The binder covers a patch of Immunity protein 51, from Bacteroidota, made up of several strands, their connecting loops and short helical stretches, where aromatic side chains lie among charged ones. All structures and binding outcomes here are computed predictions, not assay measurements.

Target sequence: MYKYYFRPGYQSGNLLIEVFDGAENETFVSDFVHALGEINPKMTDVLDLWMNDEVLLTYDSEIGPFTISKDIWGFAFITAENNQEGLGKINSVLEKSEFFEKVEVDFENYK

Starting binder: QLNFGPFRIKIRRRGNEIQVRIYVDTRLAATFSWPKGASLEEKEEAVEEAAEQASREYGEPLPEEAKEAVLRQ

Backbone model:
């Protein structure tokens, strides 16, 4: 079970998805992509930030592009700065997955 | 994960070390570690240096309660 927030970025006009529990598992990316099967995500780039133990994975999909940023420490974020409508669809798909649990937040806390 | 507003802190115990990462929202701002058995002075110096880095990244100070939470580890 992966737990996430759908929330604004701090001091930002953009929403993002933060996976705050479970993302350190090696299966996280495959499970996330599997949950998004209905939008047919396809990886288009990988940027290995090895000095930070981070990886940036860029995807295209039927609802447009998005990025997964993750590290080995359990911090993971899904962003889509120029595709906010698509990010909302991703949230809707995750809400239907039995492997992902959305935890509600107050957007006012991110001003 | 420990959350203090925009500051997100992950702490891992690996062998003889306590390892810490501080993010400002989605960006890694500081990482540091100390061995088990480090003196309080060594721990405080590491935390203060990392807090200065994270505070500069966000533009606001890392809260004292966040520093205290890390030191309790």
């Amino acid at each position: 079970m992966y737990k996430y927030y759908f929330r604004p970025g701090y001091q930002s006009g953009n929403l993002l998805i933060e996976v705050f529990d479970g993302a350190e598992n090696e299966t996280f990316v495959s499970d996330f992509v599997h949950a998004l099967g209905e939008i047919n995500p396809k990886m288009t780039d990988v940027l290995d930030l090895w000095m930070n133990d981070e990886v940036l994975l860029t995807y295209d999909s039927e609802i447009g592009p998005f990025t997964i940023s993750k590290d080995i420490w359990g911090f993971a974020f899904i962003t889509a700065e120029n595709n906010q409508e698509g990010l909302g669809k991703i949230n809707s798909v995750l809400e239907k997955s039995e492997f992902f649990e959305k935890v509600e937040v107050d957007f006012e806390n991110y001003k | 994960q420990l959350n203090f507003g925009p500051f997100r802190i992950k702490i891992r115990r690996r062998g003889n070390e306590i390892q810490v990462r501080i993010y400002v929202d989605t960006r890694l701002a500081a990482t540091f570690s100390w061995p088990k058995g480090a003196s309080l002075e060594e721990k405080e110096e590491a935390v203060e240096e990392a807090a200065e880095q994270a505070s500069r990244e966000y533009g606001e100070p890392l809260p004292e309660e966040a520093k205290e939470a890390v030191l309790r580890q």

Each step mutates the reference, meaning the best design so far, which is initially the starting minibinder. Mutated residues always belong to the binder, and their contact partners to the target.

The first step is I11A/T26G/Y58H. Ile11 has no steady partner, Thr26 rests against the target's Phe77, and Tyr58 touches and hydrogen-bonds to its Gln11. In a word, the predicted result is worse, and by a wide margin. No reliable placement emerges. All three side chains shrink, which may cost both contact and internal support.

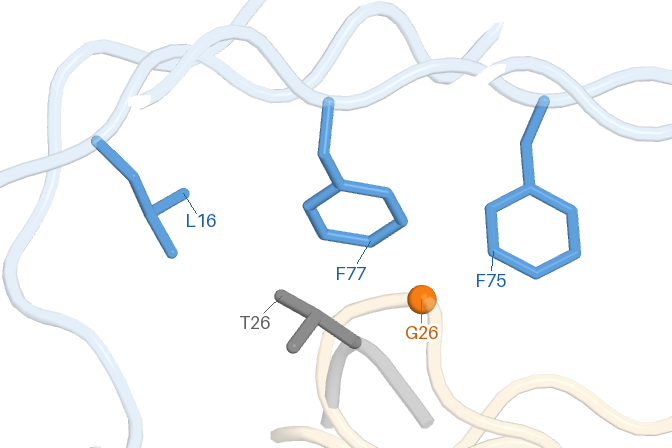
T26G near target Leu16, Phe75 and Phe77, with the old side chain gray, the new one orange and target residues blue. Here and below, any dashes link polar atoms that lie close in one sampled model; a bond that most other predictions lack is treated as absent in the text.

In P6I/Q19K/R21M, Pro6 starts against the target's Tyr10 and Gln19 against Trp73. Arg21 also touches Trp73, forms salt bridges with Asp53 and Asp71, and hydrogen-bonds to the Asn52 backbone. The modelled interaction loses much of its strength, and its geometry becomes uncertain. Methionine cannot replace arginine's polar links, though the other mutations may contribute.

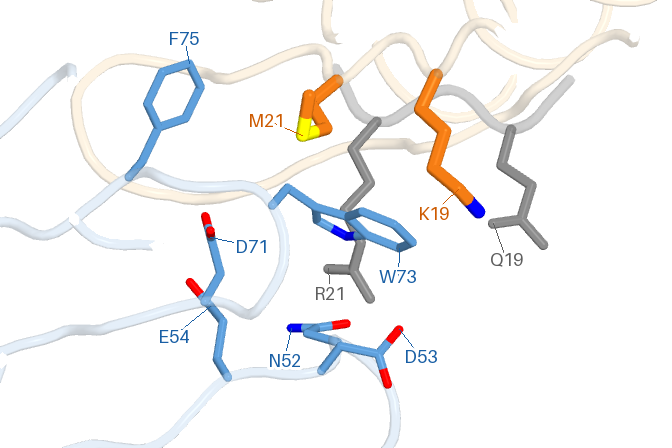
R21M and Q19K with target Asn52, Asp53, Glu54, Asp71, Trp73 and Phe75.

Y58L, on its own, replaces the helix tyrosine that meets the target's Gln11. Versus the reference, it is predicted to bind worse. The binder's position is unresolved, suggesting that hydrophobic bulk alone cannot stand in for this tyrosine.

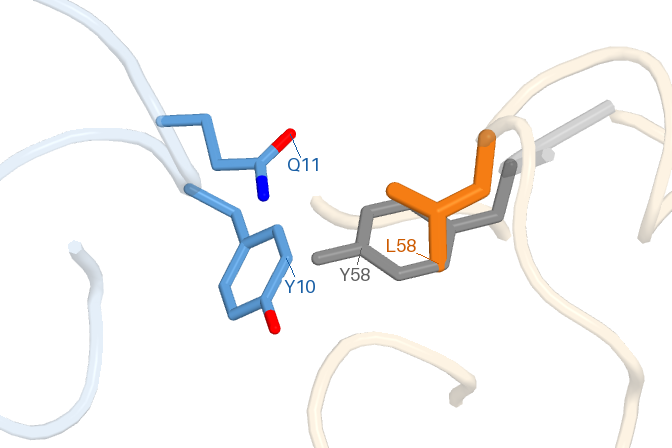
Y58L beside target Tyr10 and Gln11.

D25S changes a loop aspartate that forms a salt bridge with the target's Arg7, touches Tyr10 and hydrogen-bonds to its backbone. Carrying it, the binder forms a weaker predicted interaction, with no dependable arrangement. Serine can hydrogen-bond, but probably lacks the charge and reach for this site.

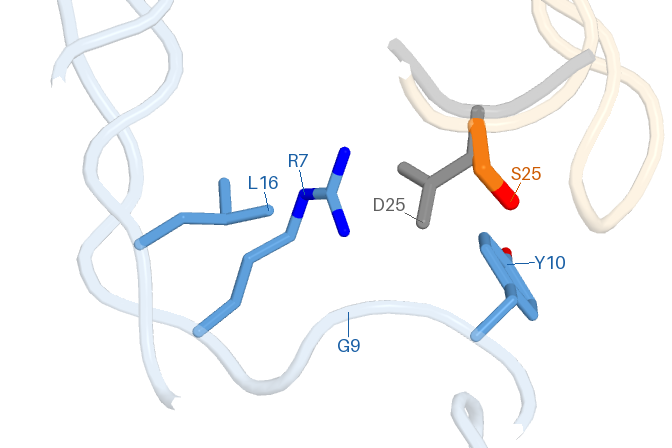
D25S overlaid on the reference pose, with target Arg7, Gly9, Tyr10 and Leu16.

Y58S puts a small polar residue in place of the tyrosine touching the target's Gln11. This should make binding far weaker. The model cannot settle on a complex. With leucine also falling short, the large ring seems to matter, perhaps partly for the binder's own fold.

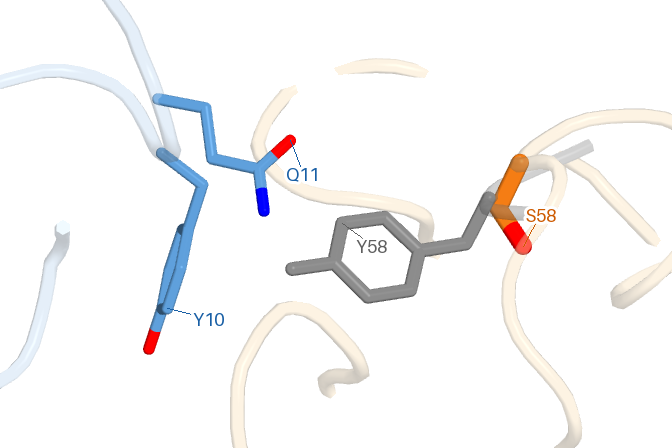
Y58S beside target Tyr10 and Gln11.

R8E/Q19S alters two strand residues. Arg8 pairs with the target's Glu18 and lies against Phe75 and Phe77, close to the like-charged Arg7, while Gln19 touches Trp73. The prediction, in short, is far worse, and the docking is unclear. Repulsion from target Glu18 may outweigh any attraction to Arg7, but the shortening at position 19 could also be responsible.

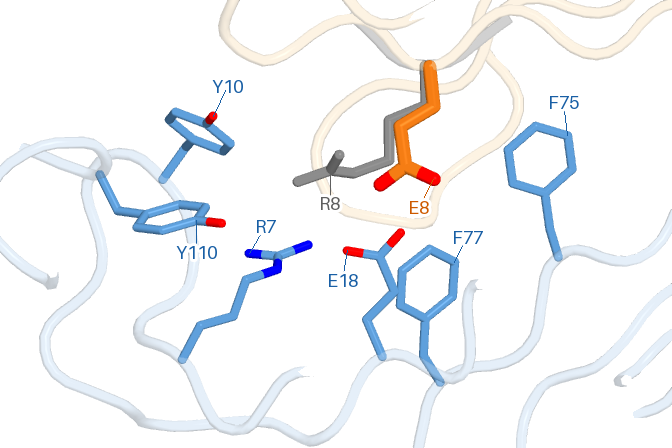
R8E overlaid on the reference pose, with target Arg7, Tyr10, Glu18, Phe75, Phe77 and Tyr110.

In G5F/L28P/E52R, Gly5 initially hydrogen-bonds through its backbone to the target's Tyr10, Leu28 touches Asn52, and Glu52 has no steady partner. The computed interaction gains strength, and this variant becomes the reference.

Phe5 meets the target's Tyr10 and Tyr110, Pro28 touches Glu54, and Arg52 stays off the interface. Binder Lys10 gains a hydrogen bond to the Phe20 backbone, Arg27 a salt bridge to Glu54, and Thr31 a contact with Trp73. Binder Gln1 and Tyr58 lose their hydrogen bonds, so Tyr58's bond is evidently dispensable here. The added aromatic contact is a plausible benefit, but no mutation is isolated.

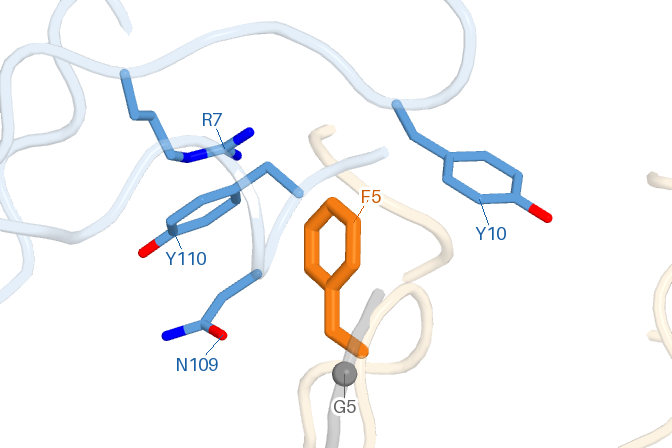
G5F with target Arg7, Tyr10, Asn109 and Tyr110.

F5D/R8K replaces the ring against the target's Tyr10 and Tyr110, and the arginine contacting Glu18 and Phe75. Against the reference, it is expected to bind worse. Lys8 keeps both partners, but Asp5 reaches only Tyr110, and binder Arg27 loses its salt bridge. The missing ring is a likely cause, though lysine may share the blame.

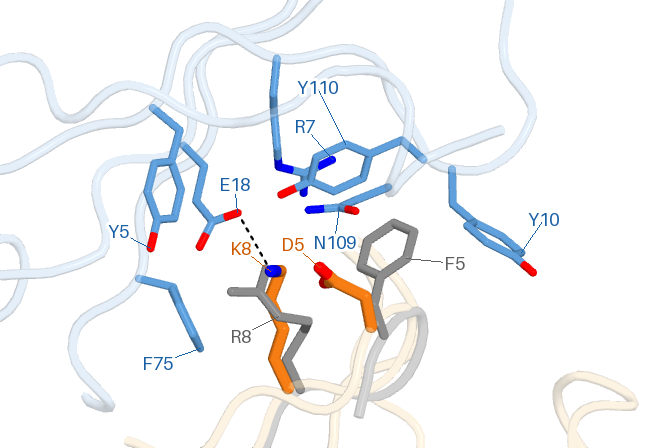
R8K and F5D with target Tyr5, Arg7, Tyr10, Glu18, Phe75, Asn109 and Tyr110.

S33A/E60L changes Ser33, which has no steady partner, and Glu60, which touches and hydrogen-bonds to the target's Tyr10. With both, the binder forms a stronger predicted interaction, and the pair is carried forward. Leu60 keeps the contact without the hydrogen bond, and Ala33 makes none. A nonpolar neighbour may suit the tyrosine ring, although alanine could help indirectly.

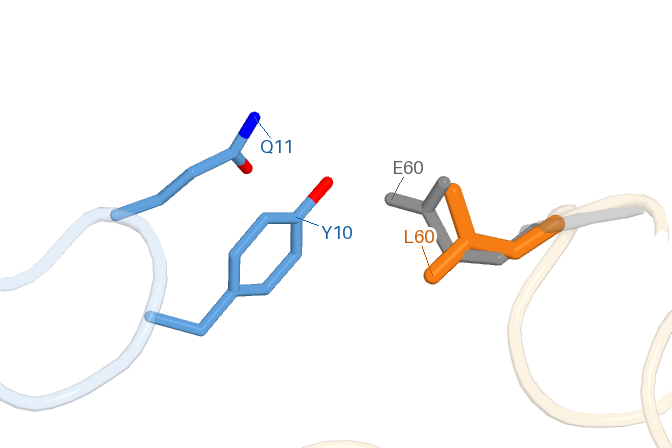
E60L beside target Tyr10 and Gln11.

In R8G/K10Q, Arg8 starts out contacting the target's Glu18 and Phe75, while Lys10 lies along Gly74 and Phe75 and hydrogen-bonds to the Phe20 backbone. Adding these mutations should weaken binding. Gly8 only grazes Phe75, and Gln10 adds a Trp73 contact but lacks the backbone bond. Binder Gln1 and Arg12 also lose contacts. Giving up both charged anchors probably explains the decline.

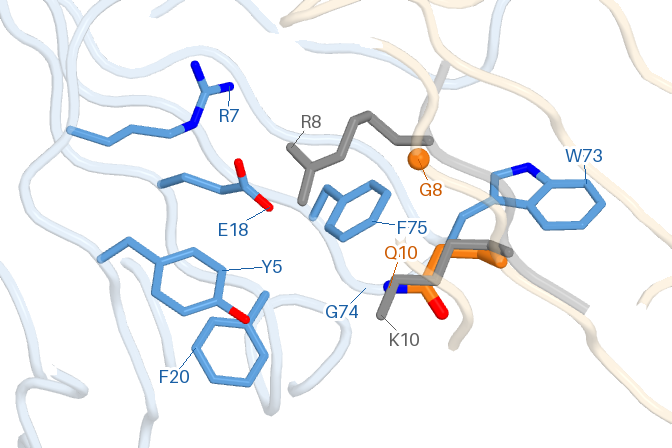
K10Q and R8G with target Tyr5, Arg7, Glu18, Phe20, Trp73, Gly74 and Phe75.

R27V replaces the arginine paired with the target's Glu54. The one-word forecast is worse. Val27 finds no steady partner, and binder Pro28 also leaves Glu54, suggesting that the salt bridge helps hold this strand to the target.

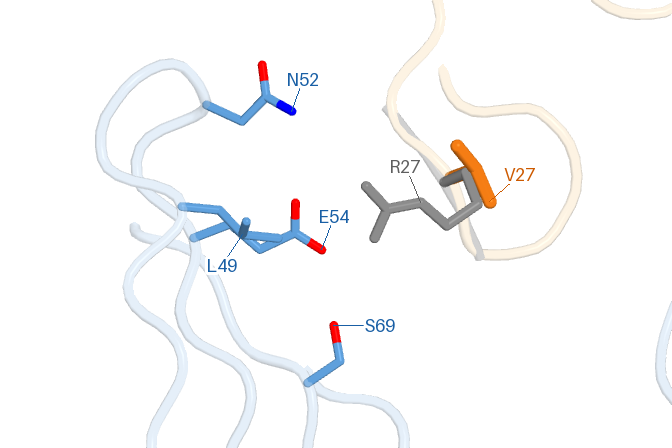
R27V with target Leu49, Asn52, Glu54 and Ser69.

K10L/P28V swaps the lysine bonded to the target's Phe20 backbone and the proline touching Glu54. The modelled interaction loses strength. Leu10 contacts Trp73 and Phe75, and Val28 still meets Glu54, but the backbone bond disappears, as do contacts from binder Arg12, Arg27 and Thr31. As with glutamine, touching Trp73 may not compensate for losing lysine's amine, though neither substitution is tested alone.

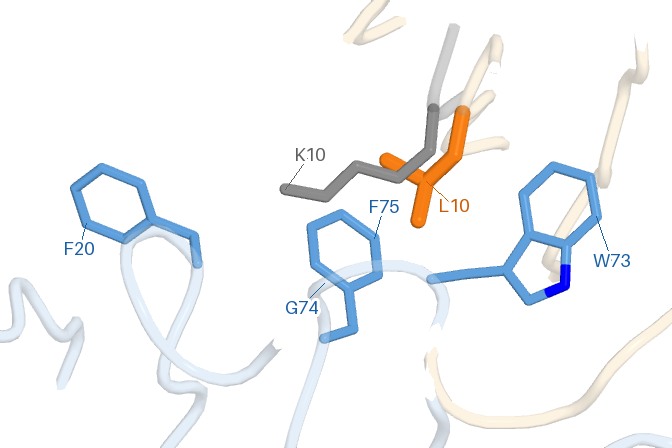
K10L with target Phe20, Trp73, Gly74 and Phe75.

Q1E/L60P changes Gln1, against the target's Phe75, and Leu60, against Tyr10. This variant is predicted to bind less well than the reference. Glu1 only brushes Phe20 and Phe75, Pro60 retains Tyr10, and binder Arg12 loses its hydrogen bond to the Ile72 backbone. Either a charge beside aromatic rings or a constrained loop could be the cost.

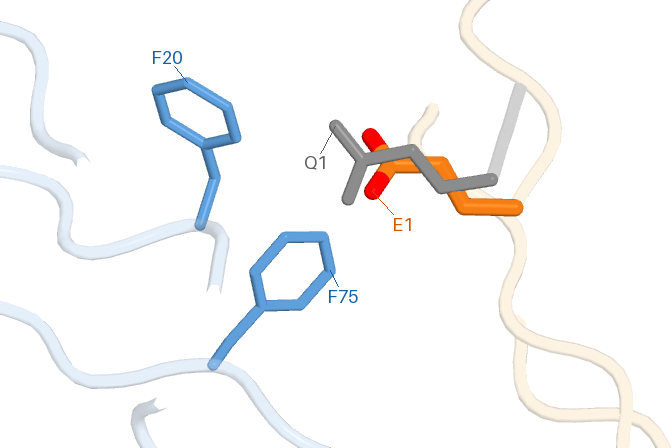
Q1E beside target Phe20 and Phe75.

Y23M replaces a strand tyrosine that hydrogen-bonds to the target's Asp71 and touches Phe75. Carrying it, the binder forms a far stronger predicted interaction, making this the reference. Met23 contacts both Phe75 and Phe77. Binder Arg21 now also touches Phe75, Gln1 trades Phe75 for a hydrogen bond to Glu18, Asn3 bonds to Tyr5, and Pro28 leaves Glu54. A flexible nonpolar chain probably fits the phenylalanines better than a rigid ring, letting its neighbours settle.

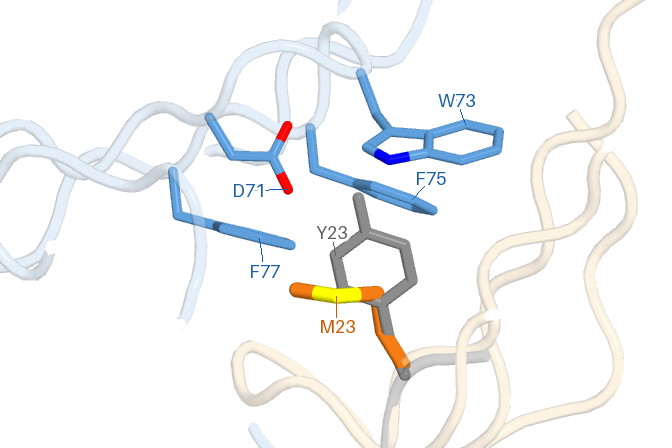
Y23M with target Asp71, Trp73, Phe75 and Phe77.

D25I substitutes the aspartate that pairs with the target's Arg7, touches Gly9 and Tyr10, and bonds to the Tyr10 backbone. It should make binding far weaker, and no trustworthy complex results. Isoleucine offers neither charge nor a side-chain hydrogen bond, which may be why it falls further than serine did in an earlier background.

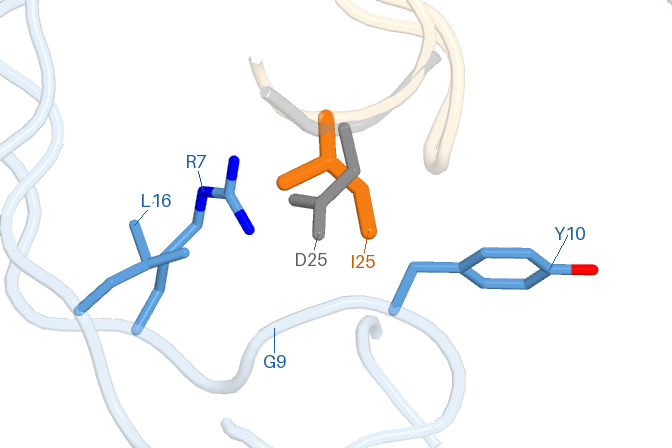
D25I overlaid on the reference pose, with target Arg7, Gly9, Tyr10 and Leu16.

F5Y adds a hydroxyl to the ring touching the target's Tyr10 and Tyr110. Summed up, the predicted effect is roughly neutral, and the reference keeps Phe5. Tyr5 of the binder retains both contacts and hydrogen-bonds to the Tyr110 backbone. That bond may merely replace one to water.

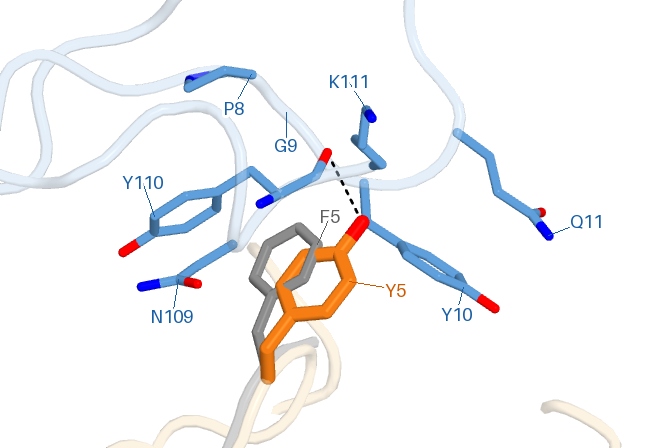
F5Y with target Pro8, Gly9, Tyr10, Gln11, Asn109, Tyr110 and Lys111.

F5P/M23Y replaces the same ring and the methionine lying against the target's Phe75 and Phe77. The computed interaction weakens greatly. Pro5 touches Asn109 and Tyr110 but misses Tyr10, while Tyr23 regains the Asp71 bond and loses Phe77. Binder Gln1, Arg21 and Pro28 each give up a contact. This agrees with the earlier preference for methionine, and proline may add to the loss.

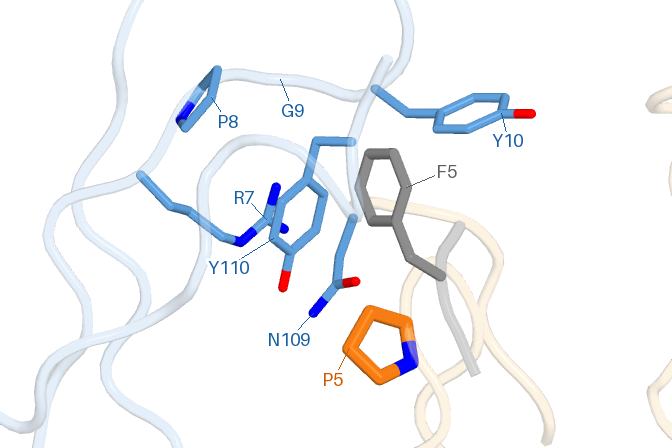
F5P with target Arg7, Pro8, Gly9, Tyr10, Asn109 and Tyr110.

T26V/P28H changes Thr26, against the target's Phe77, and Pro28, now against Asn52. It is expected to bind about as well as the reference, which is retained. Both new residues keep those partners, although binder Met23 loses Phe77 and Arg27 its salt bridge. The contacts do not explain why these losses are tolerated.

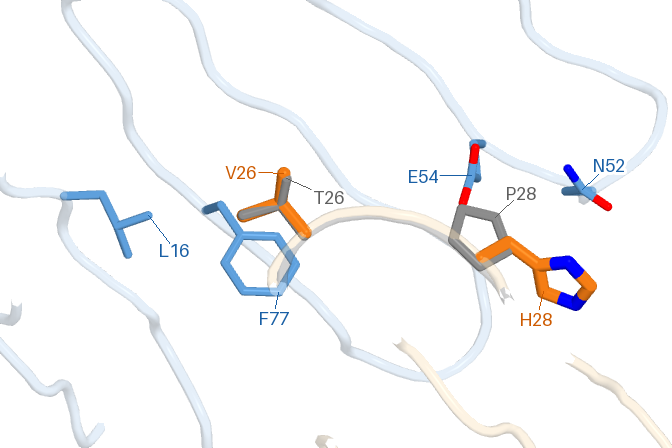
T26V and P28H with target Leu16, Asn52, Glu54 and Phe77.

In N3Q/F5T/R21Q, Asn3 starts hydrogen-bonded to the target's Tyr5, and Phe5 touches Tyr10 and Tyr110. Arg21 links Asp71, the Asn52 backbone, Trp73 and Phe75. With these mutations, the predicted interaction is far weaker and the binder cannot be placed reliably. Losing a ring and a salt bridge together is a likely reason, but their shares cannot be separated.

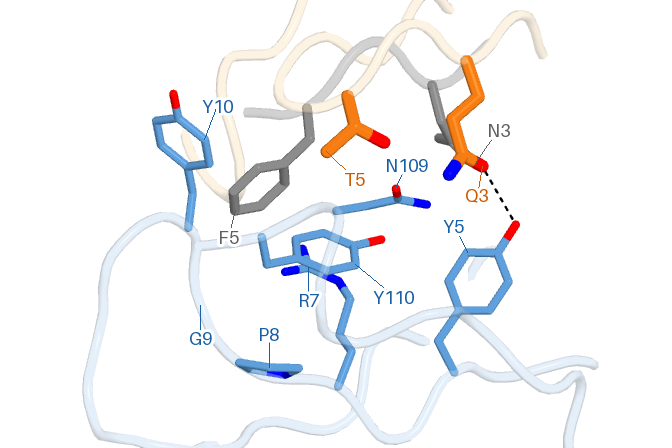
F5T and N3Q with target Tyr5, Arg7, Pro8, Gly9, Tyr10, Asn109 and Tyr110.

The best design overall carries G5F/Y23M/L28P/S33A/E52R/E60L. It is predicted to bind far better than the start, with a confidently modelled interface.

Final binder: QLNFFPFRIKIRRRGNEIQVRIMVDTRPAATFAWPKGASLEEKEEAVEEAARQASREYGLPLPEEAKEAVLRQ

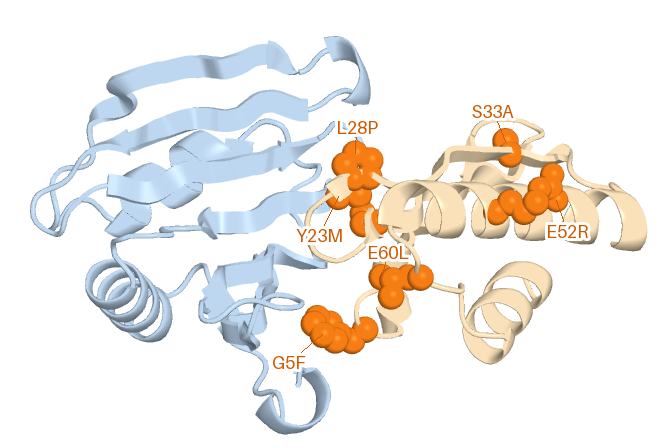
The final complex, with the target pale blue, the binder pale orange and side chains that differ from the start as orange spheres.

The predictions favor nonpolar contact with the target's aromatic residues, surrounded by matched charges. Single mutations give the clearest support for binder Met23 against Phe75 and Phe77, Asp25 facing Arg7 and the Tyr10 backbone, and Arg27 facing Glu54, although one variant tolerates losing that last bridge. Binder position 5 takes phenylalanine or tyrosine about equally well against Tyr10 and Tyr110.

Combined mutations suggest keeping binder Arg8 for Glu18, Lys10 for the Phe20 backbone, Arg21 for Asp71 and Trp73, and Leu60 for Tyr10. Binder positions 26 and 28 allow some variation.

The models disfavor removing these charges, putting a small residue at binder position 5, or restoring tyrosine at 23 for its hydrogen bond. Shrinking binder Tyr58 is also disfavored in the starting design, so it is best kept even though it makes no steady contact in the final complex.